Mutating a nanobody against an EthD family reductase

The target is an EthD family reductase from Erythrobacteraceae: MYRLINLYPTPDDPEEFKRYFVEVHLPLGANVPGAIRRGYAFAPDIQINGDIDCFCVFEADYESKEALLAALATPEAAAAGADVPNYSPKPARSLLYELTEI

The starting nanobody, numbered sequentially along its chain, is: QVQLVETGGGLVQPGGSLKLSCAASGSISSMFAVGWYRQAPGKQRELVATMFSDGTILSEDSVKGRFTISRDNAKNTVYLQMNSLKPEDTAVYYCNALRFDWGSEEYWGQGTQVTVSS

Here is the predicted structure of the unmutated complex.
Amino acid sequence: MYRLINLYPTPDDPEEFKRYFVEVHLPLGANVPGAIRRGYAFAPDIQINGDIDCFCVFEADYESKEALLAALATPEAAAAGADVPNYSPKPARSLLYELTEI
Amino acid sequence: QVQLVETGGGLVQPGGSLKLSCAASGSISSMFAVGWYRQAPGKQRELVATMFSDGTILSEDSVKGRFTISRDNAKNTVYLQMNSLKPEDTAVYYCNALRFDWGSEEYWGQGTQVTVSS
Repeated sequence: MYRLINLYPTPDDPEEFKRYFVEVHLPLGANVPGAIRRGYAFAPDIQINGDIDCFCVFEADYESKEALLAALATPEAAAAGADVPNYSPKPARSLLYELTEI
Repeated sequence: QVQLVETGGGLVQPGGSLKLSCAASGSISSMFAVGWYRQAPGKQRELVATMFSDGTILSEDSVKGRFTISRDNAKNTVYLQMNSLKPEDTAVYYCNALRFDWGSEEYWGQGTQVTVSS
């Protein structure tokens, strides 16, 4: 399994971020093929041993690295990525990694 | 801004070979992905082959073993070597580059025609 995580810093207008993300951005992201699971969270409220500037977490799981990379190469992913500055003009960070189950 | 210009298209007989080139006006070494798409008349544009920043290559099953993507970072050029060409490979071939930065940026060339016919 291969996982994508997007981390968004605290926006200037958290309520507009939430509205736009749910109403506009997530529908664009839903067109991206291949994810077996997707989810998001706003304002993670518990941090242990950290002071992480993170207002929103988005996660998506793919069957393989090839499946994730194929999804990112689609026009749908390009459209979703181009939309990010409309709700998060501050730079987002992304991690792509193989998830090893224990 | 990055501009992409494809060259090397043309008419070729079945079984023939072509090498496409995509010259970039800026650095391609910083791109998340560089690659080739094609569009046949009346069809949607489809992935042919792409090379990701970590060296991973993704190719459509129908071109595996026949098409090879490569790049020359010093010349800011991406190549597609096409061997054993078939009539089904007839399409306009587009160069694509994707920068995964702060908001995705995607660049497309104008395309070069490849025609495989007797």

All structures and binding outcomes here are computed predictions, not measurements.

With D54P, in CDR2, the nanobody's predicted association with the target deteriorates. Binder D54 forms a salt bridge with K65 on a target helix, whereas the proline candidate cannot be placed reliably. Proline removes the charge and restricts the backbone, and either could be responsible. The starting design remains the baseline.

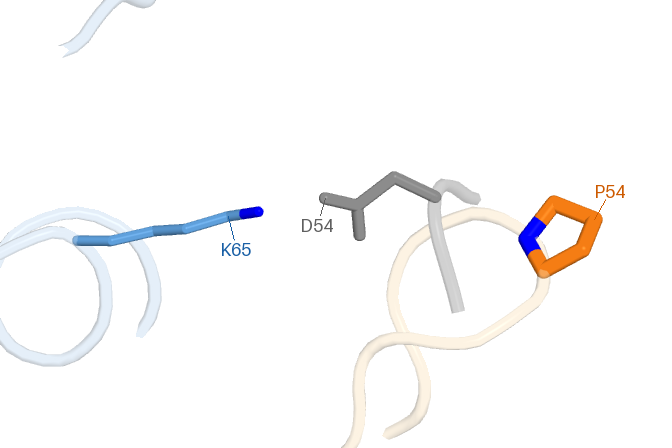
D54P overlaid on the baseline pose by target K65, with the old side chain gray, the new one orange and target residues blue. Dashes in these pictures mark polar contacts in a single prediction; the description keeps to bonds found in a majority of the models.

A first look at S104A, in CDR3, suggests that it greatly helps predicted binding. Alanine keeps the serine's packing and backbone hydrogen bond with target G81 and adds contact with target A78. Binder W102 also gains packing against target P85 and a hydrogen bond to the backbone of target S88. A methyl group probably suits this nonpolar stretch of helix better than a hydroxyl. S104A enters the baseline.

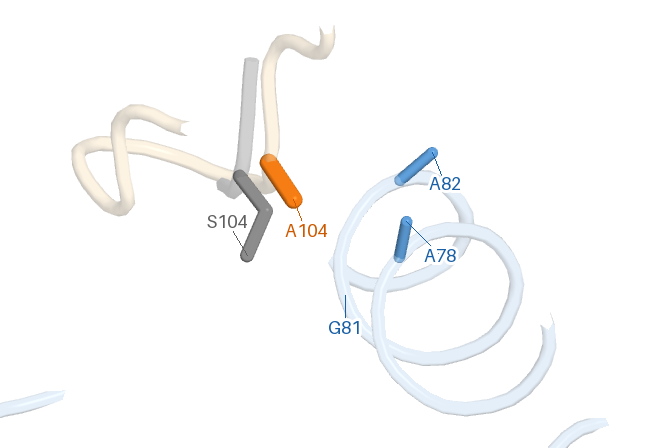
S104A beside target A78, G81 and A82.

Carrying D54T/E106I, the modelled complex appears far less stable than the baseline. Binder D54 pairs with target K65 and binder E106 rests against target A78, but without these acidic residues no dependable pose emerges. The lost salt bridge is a plausible cause, though the two effects cannot be separated.

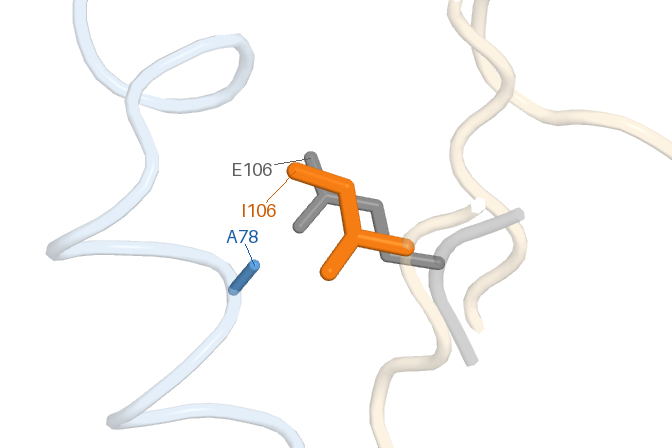
E106I beside target A78.

Predicted affinity for the D54L/A104S candidate goes down sharply, and its placement is uncertain. Leucine cannot form a salt bridge with target K65, and restoring serine undoes the earlier gain beside target A78 and G81. Both probably contribute.

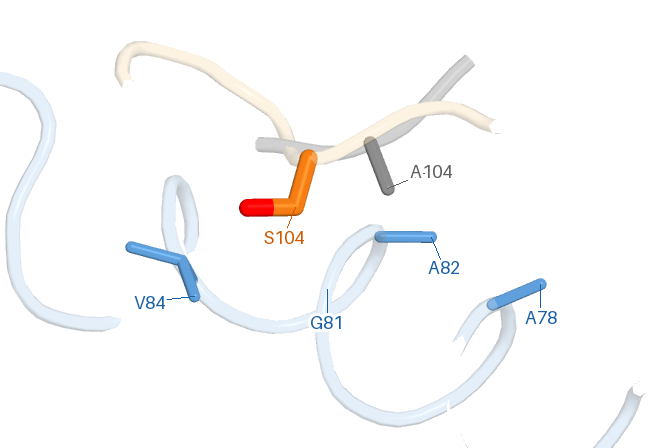
A104S beside target A78, G81, A82 and V84.

The W102Y candidate's affinity is expected to sink below the baseline's. The CDR3 tryptophan lies against target P85, P89, K90 and P91 and hydrogen-bonds to the target backbone at S88 and K90. Tyrosine retains only the P91 contact, suggesting that its smaller ring cannot span this proline-rich surface. Binder T56 also loses its hydrogen bond to target K65, and binder A104 its contact with target A78.

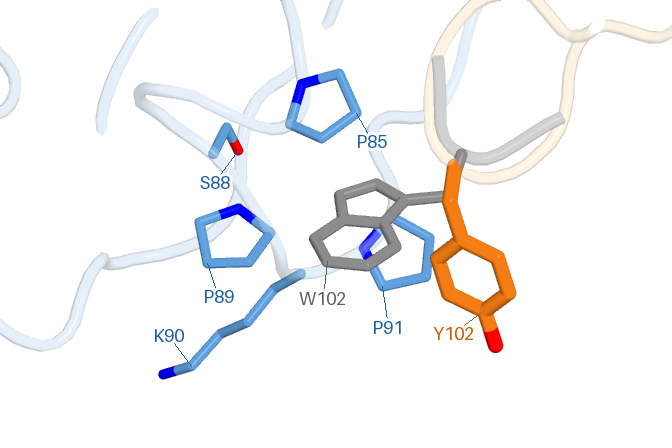
W102Y beside target P85 and S88 to P91.

With E106M, the modelled association improves. The glutamate touches target A78, while methionine reaches target P75 as well. Nearby, binder L98 now meets target A78, and binder F100 meets target A77. A flexible, uncharged side chain plausibly fits this proline and alanine surface better than a carboxylate. E106M is carried forward.

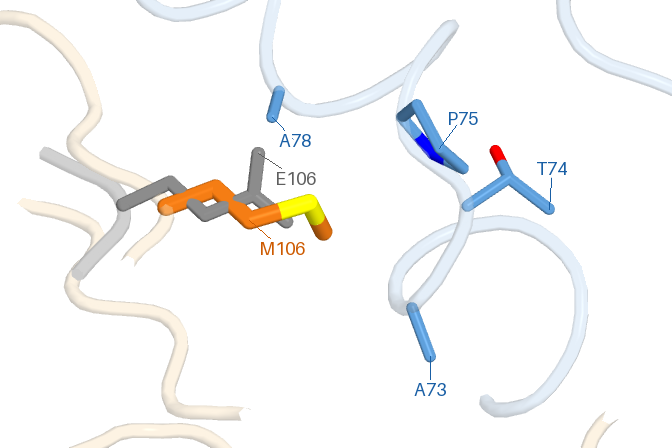
E106M beside target A73, T74, P75 and A78.

On a quick pass, G103S seems to hurt predicted binding. The CDR3 glycine only grazes target G81, A82 and P85, whereas serine hydrogen-bonds to the G81 backbone and presses against P85. Binder W102 trades target K90 for A92, and the newly gained contacts of binder L98 and F100 disappear. Losses along the loop may outweigh the local gain.

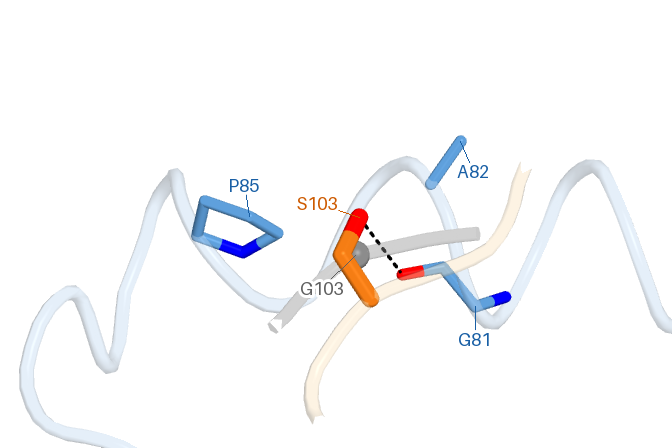
G103S beside target G81, A82 and P85.

Carrying F52L/L98F, the computed complex appears much less stable than the baseline. Binder F52, in CDR2, covers target L69 and A73, and binder L98, in CDR3, meets target A73 and A78. The candidate has no trustworthy pose. Shrinking one side chain and enlarging the other may spoil the fit, even though both stay hydrophobic.

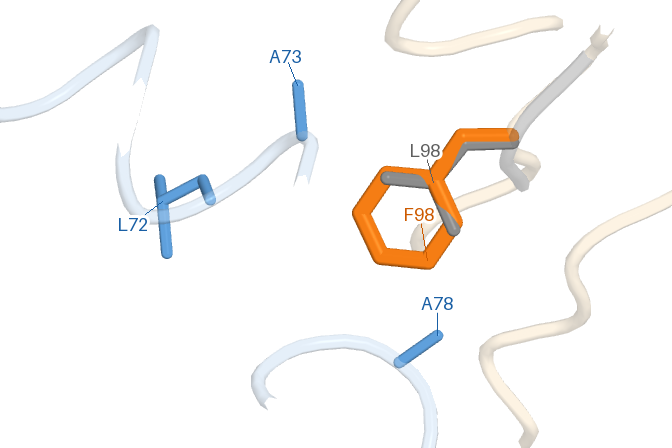
L98F overlaid on the baseline pose by target L72, A73 and A78.

Predicted affinity for F32W/A104L falls steeply, and the nanobody sits differently on the target. Binder F32, in CDR1, rests on target L72, but tryptophan instead meets target Y2, K65 and L96. Binder residue 104 leaves target A78 and G81 and merely brushes target S94. Either larger side chain may be too bulky for the original arrangement.

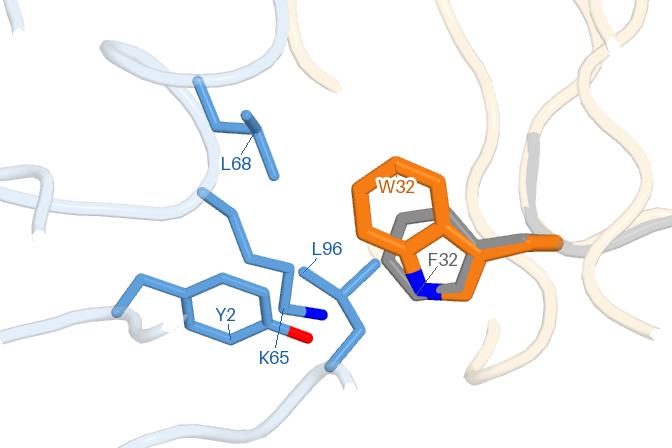
F32W by target Y2, K65, L68 and L96, with the old binder overlaid on the new pose.

The F32W/F52K candidate's affinity is expected to sink far below the baseline's. The two binder phenylalanines cover target L69, L72 and A73, and their replacement leaves the pose unresolved. Lysine would bring charge to a hydrophobic patch and tryptophan would add bulk, but neither is tested alone.

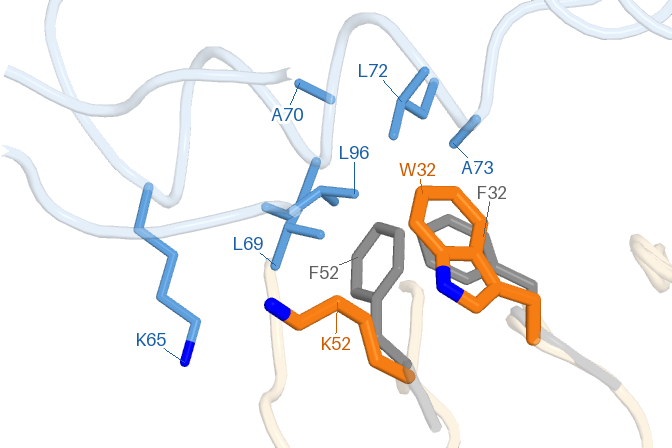
F32W/F52K overlaid on the baseline pose by target residues including L69, L72 and A73.

With T56Y/G103F, the predicted association deteriorates badly. In CDR2, tyrosine keeps the threonine's contact with target L69 and adds target E66, but loses the hydrogen bond to target K65. Phenylalanine packs against target P85, which glycine only skims. Meanwhile binder L58, L98 and F100 lose contact with target L69, A78 and A77, respectively. The rings may gain their contacts by displacing other parts of the interface.

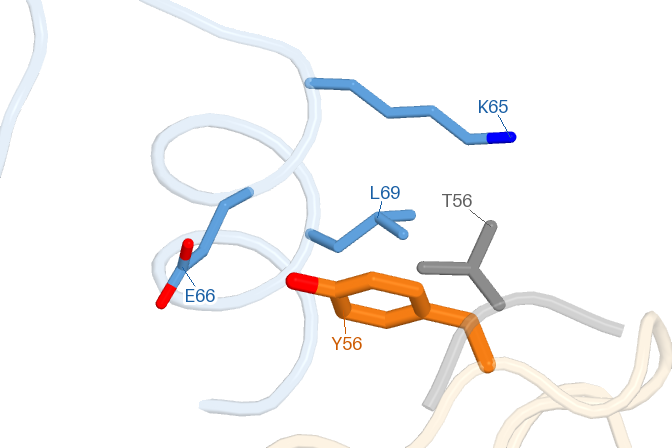
T56Y beside target K65, E66 and L69.

Another pass at W102Y, now with binder M106 present, suggests that it hurts predicted binding. Tyrosine again keeps only target P91, giving up the tryptophan's wider packing and its hydrogen bonds to the target backbone. Binder L98 and F100 also come away from target A78 and A77. The preference for tryptophan holds in both backgrounds.

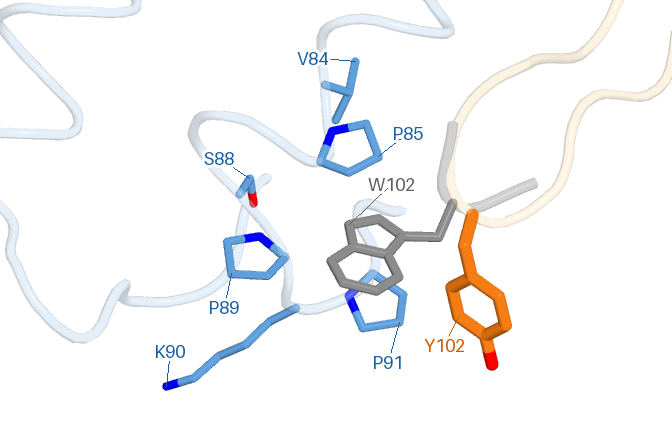
W102Y beside target V84, P85 and S88 to P91.

Carrying T56A, the modelled complex appears far less stable than the baseline. Threonine hydrogen-bonds to target K65 and packs against target L69, while alanine hardly reaches either. This single mutation shows that the position matters, probably because threonine offers both a hydroxyl for the lysine and a methyl group for the leucine.

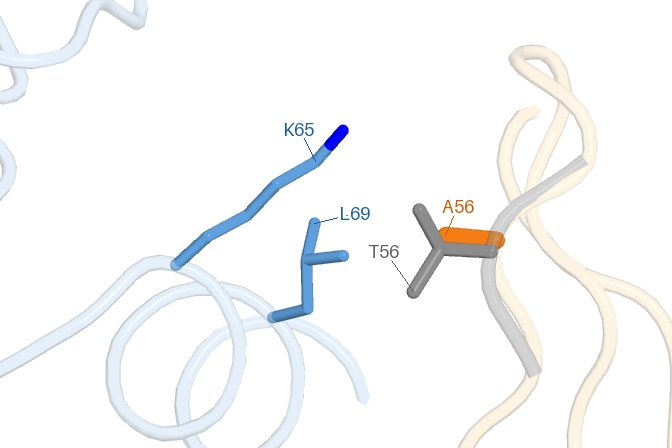
T56A beside target K65 and L69.

Predicted affinity for D101G/G103S goes up. Binder D101 has no consistent target contact, and its replacement only brushes target P91. Binder S103 packs against target P85 more fully than glycine does, while binder L98 and F100 lose target A78 and A77. Since G103S alone is unfavorable on this same baseline, D101G makes the difference, at least alongside serine. The contacts do not explain why; added loop flexibility or removal of a charge might. Both mutations join the baseline.

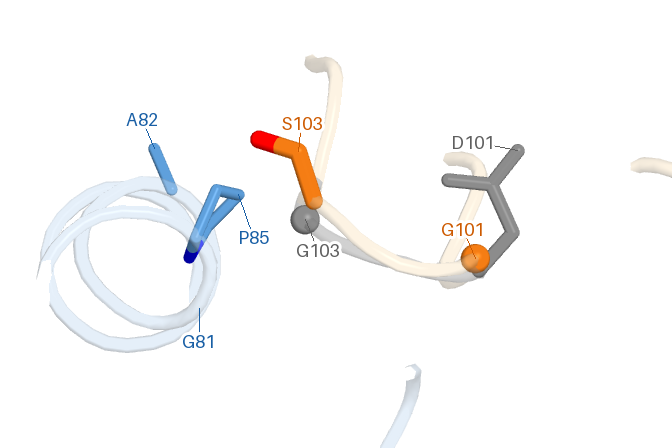
D101G/G103S with target G81, A82 and P85.

The F32H candidate's computed affinity sinks far below the new baseline's. Phenylalanine lies against target L69 and L72, while the histidine version finds no reliable placement. Histidine is also aromatic, but is probably too polar or too small for these leucines.

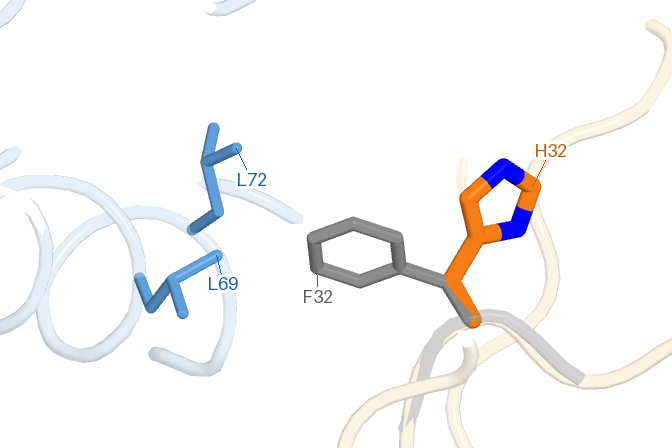
F32H overlaid on the baseline pose by target L69 and L72.

With F32D/T56G, the modelled association deteriorates severely, leaving no convincing pose. Aspartate would put a charge against target L69 and L72, and glycine removes the side chain that engages target K65 and L69. Both are plausible causes, given the single mutations at these positions.

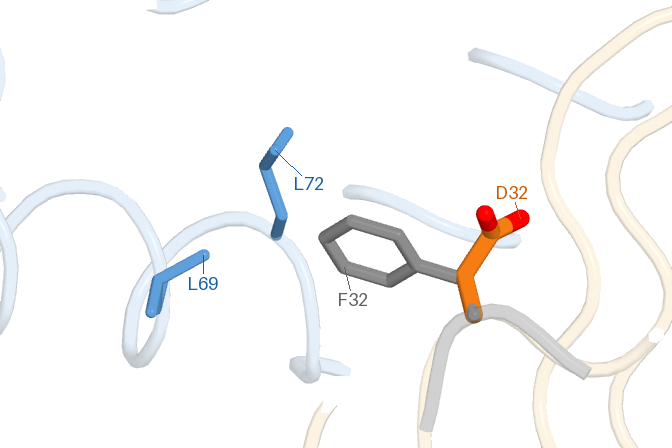
F32D overlaid on the baseline pose by target L69 and L72.

A look at L98M suggests that it greatly hurts predicted binding. Leucine makes only glancing contact with target L72, A73 and A78, and methionine packs against them all. However, binder W102 loses its hydrogen bond to target S88 and its packing against target K90. That disturbance may outweigh the added packing, though it does not clearly explain so large a drop.

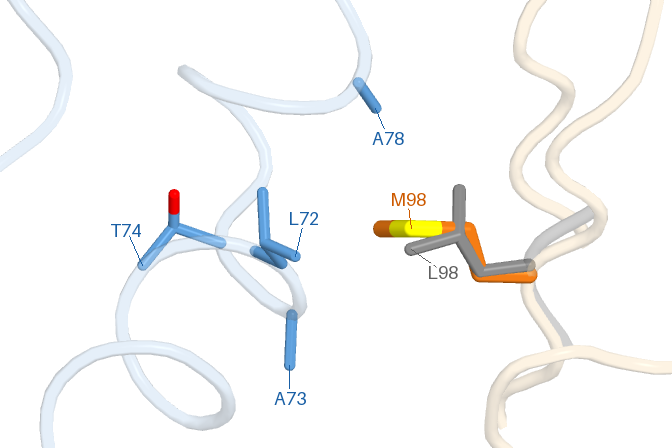
L98M beside target L72, A73, T74 and A78.

The best design overall carries D101G/G103S/S104A/E106M and is predicted to bind far better than the start, with a confidently modelled interface: QVQLVETGGGLVQPGGSLKLSCAASGSISSMFAVGWYRQAPGKQRELVATMFSDGTILSEDSVKGRFTISRDNAKNTVYLQMNSLKPEDTAVYYCNALRFGWSAEMYWGQGTQVTVSS

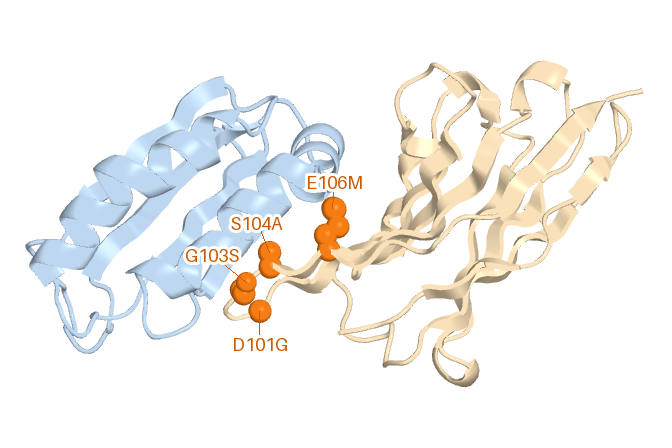
The final complex, with the target pale blue, the binder pale orange and the mutated side chains as orange spheres.

Against the target helix running through K65 to A73, the predictions favor keeping the original CDR1 and CDR2 residues. Binder F32, F52 and L58, joined by F100 from CDR3, supply hydrophobic cover around target L69 and L72. Beside target K65, they favor the negative charge of binder D54 and the small hydrogen-bonding side chain of binder T56, although the evidence at 54 comes only from proline and paired mutations.

In CDR3, the predictions favor tryptophan at 102 across the target's proline-rich surface, a small nonpolar alanine at 104 against target A78 and G81, and methionine at 106 against target P75 and A78. Serine at 103 is favored only together with glycine at 101, and leucine is preferred to methionine at 98. They argue against polar residues at binder position 32, trimming binder T56 or W102, and adding bulk that gains a local contact while disturbing the rest of the interface.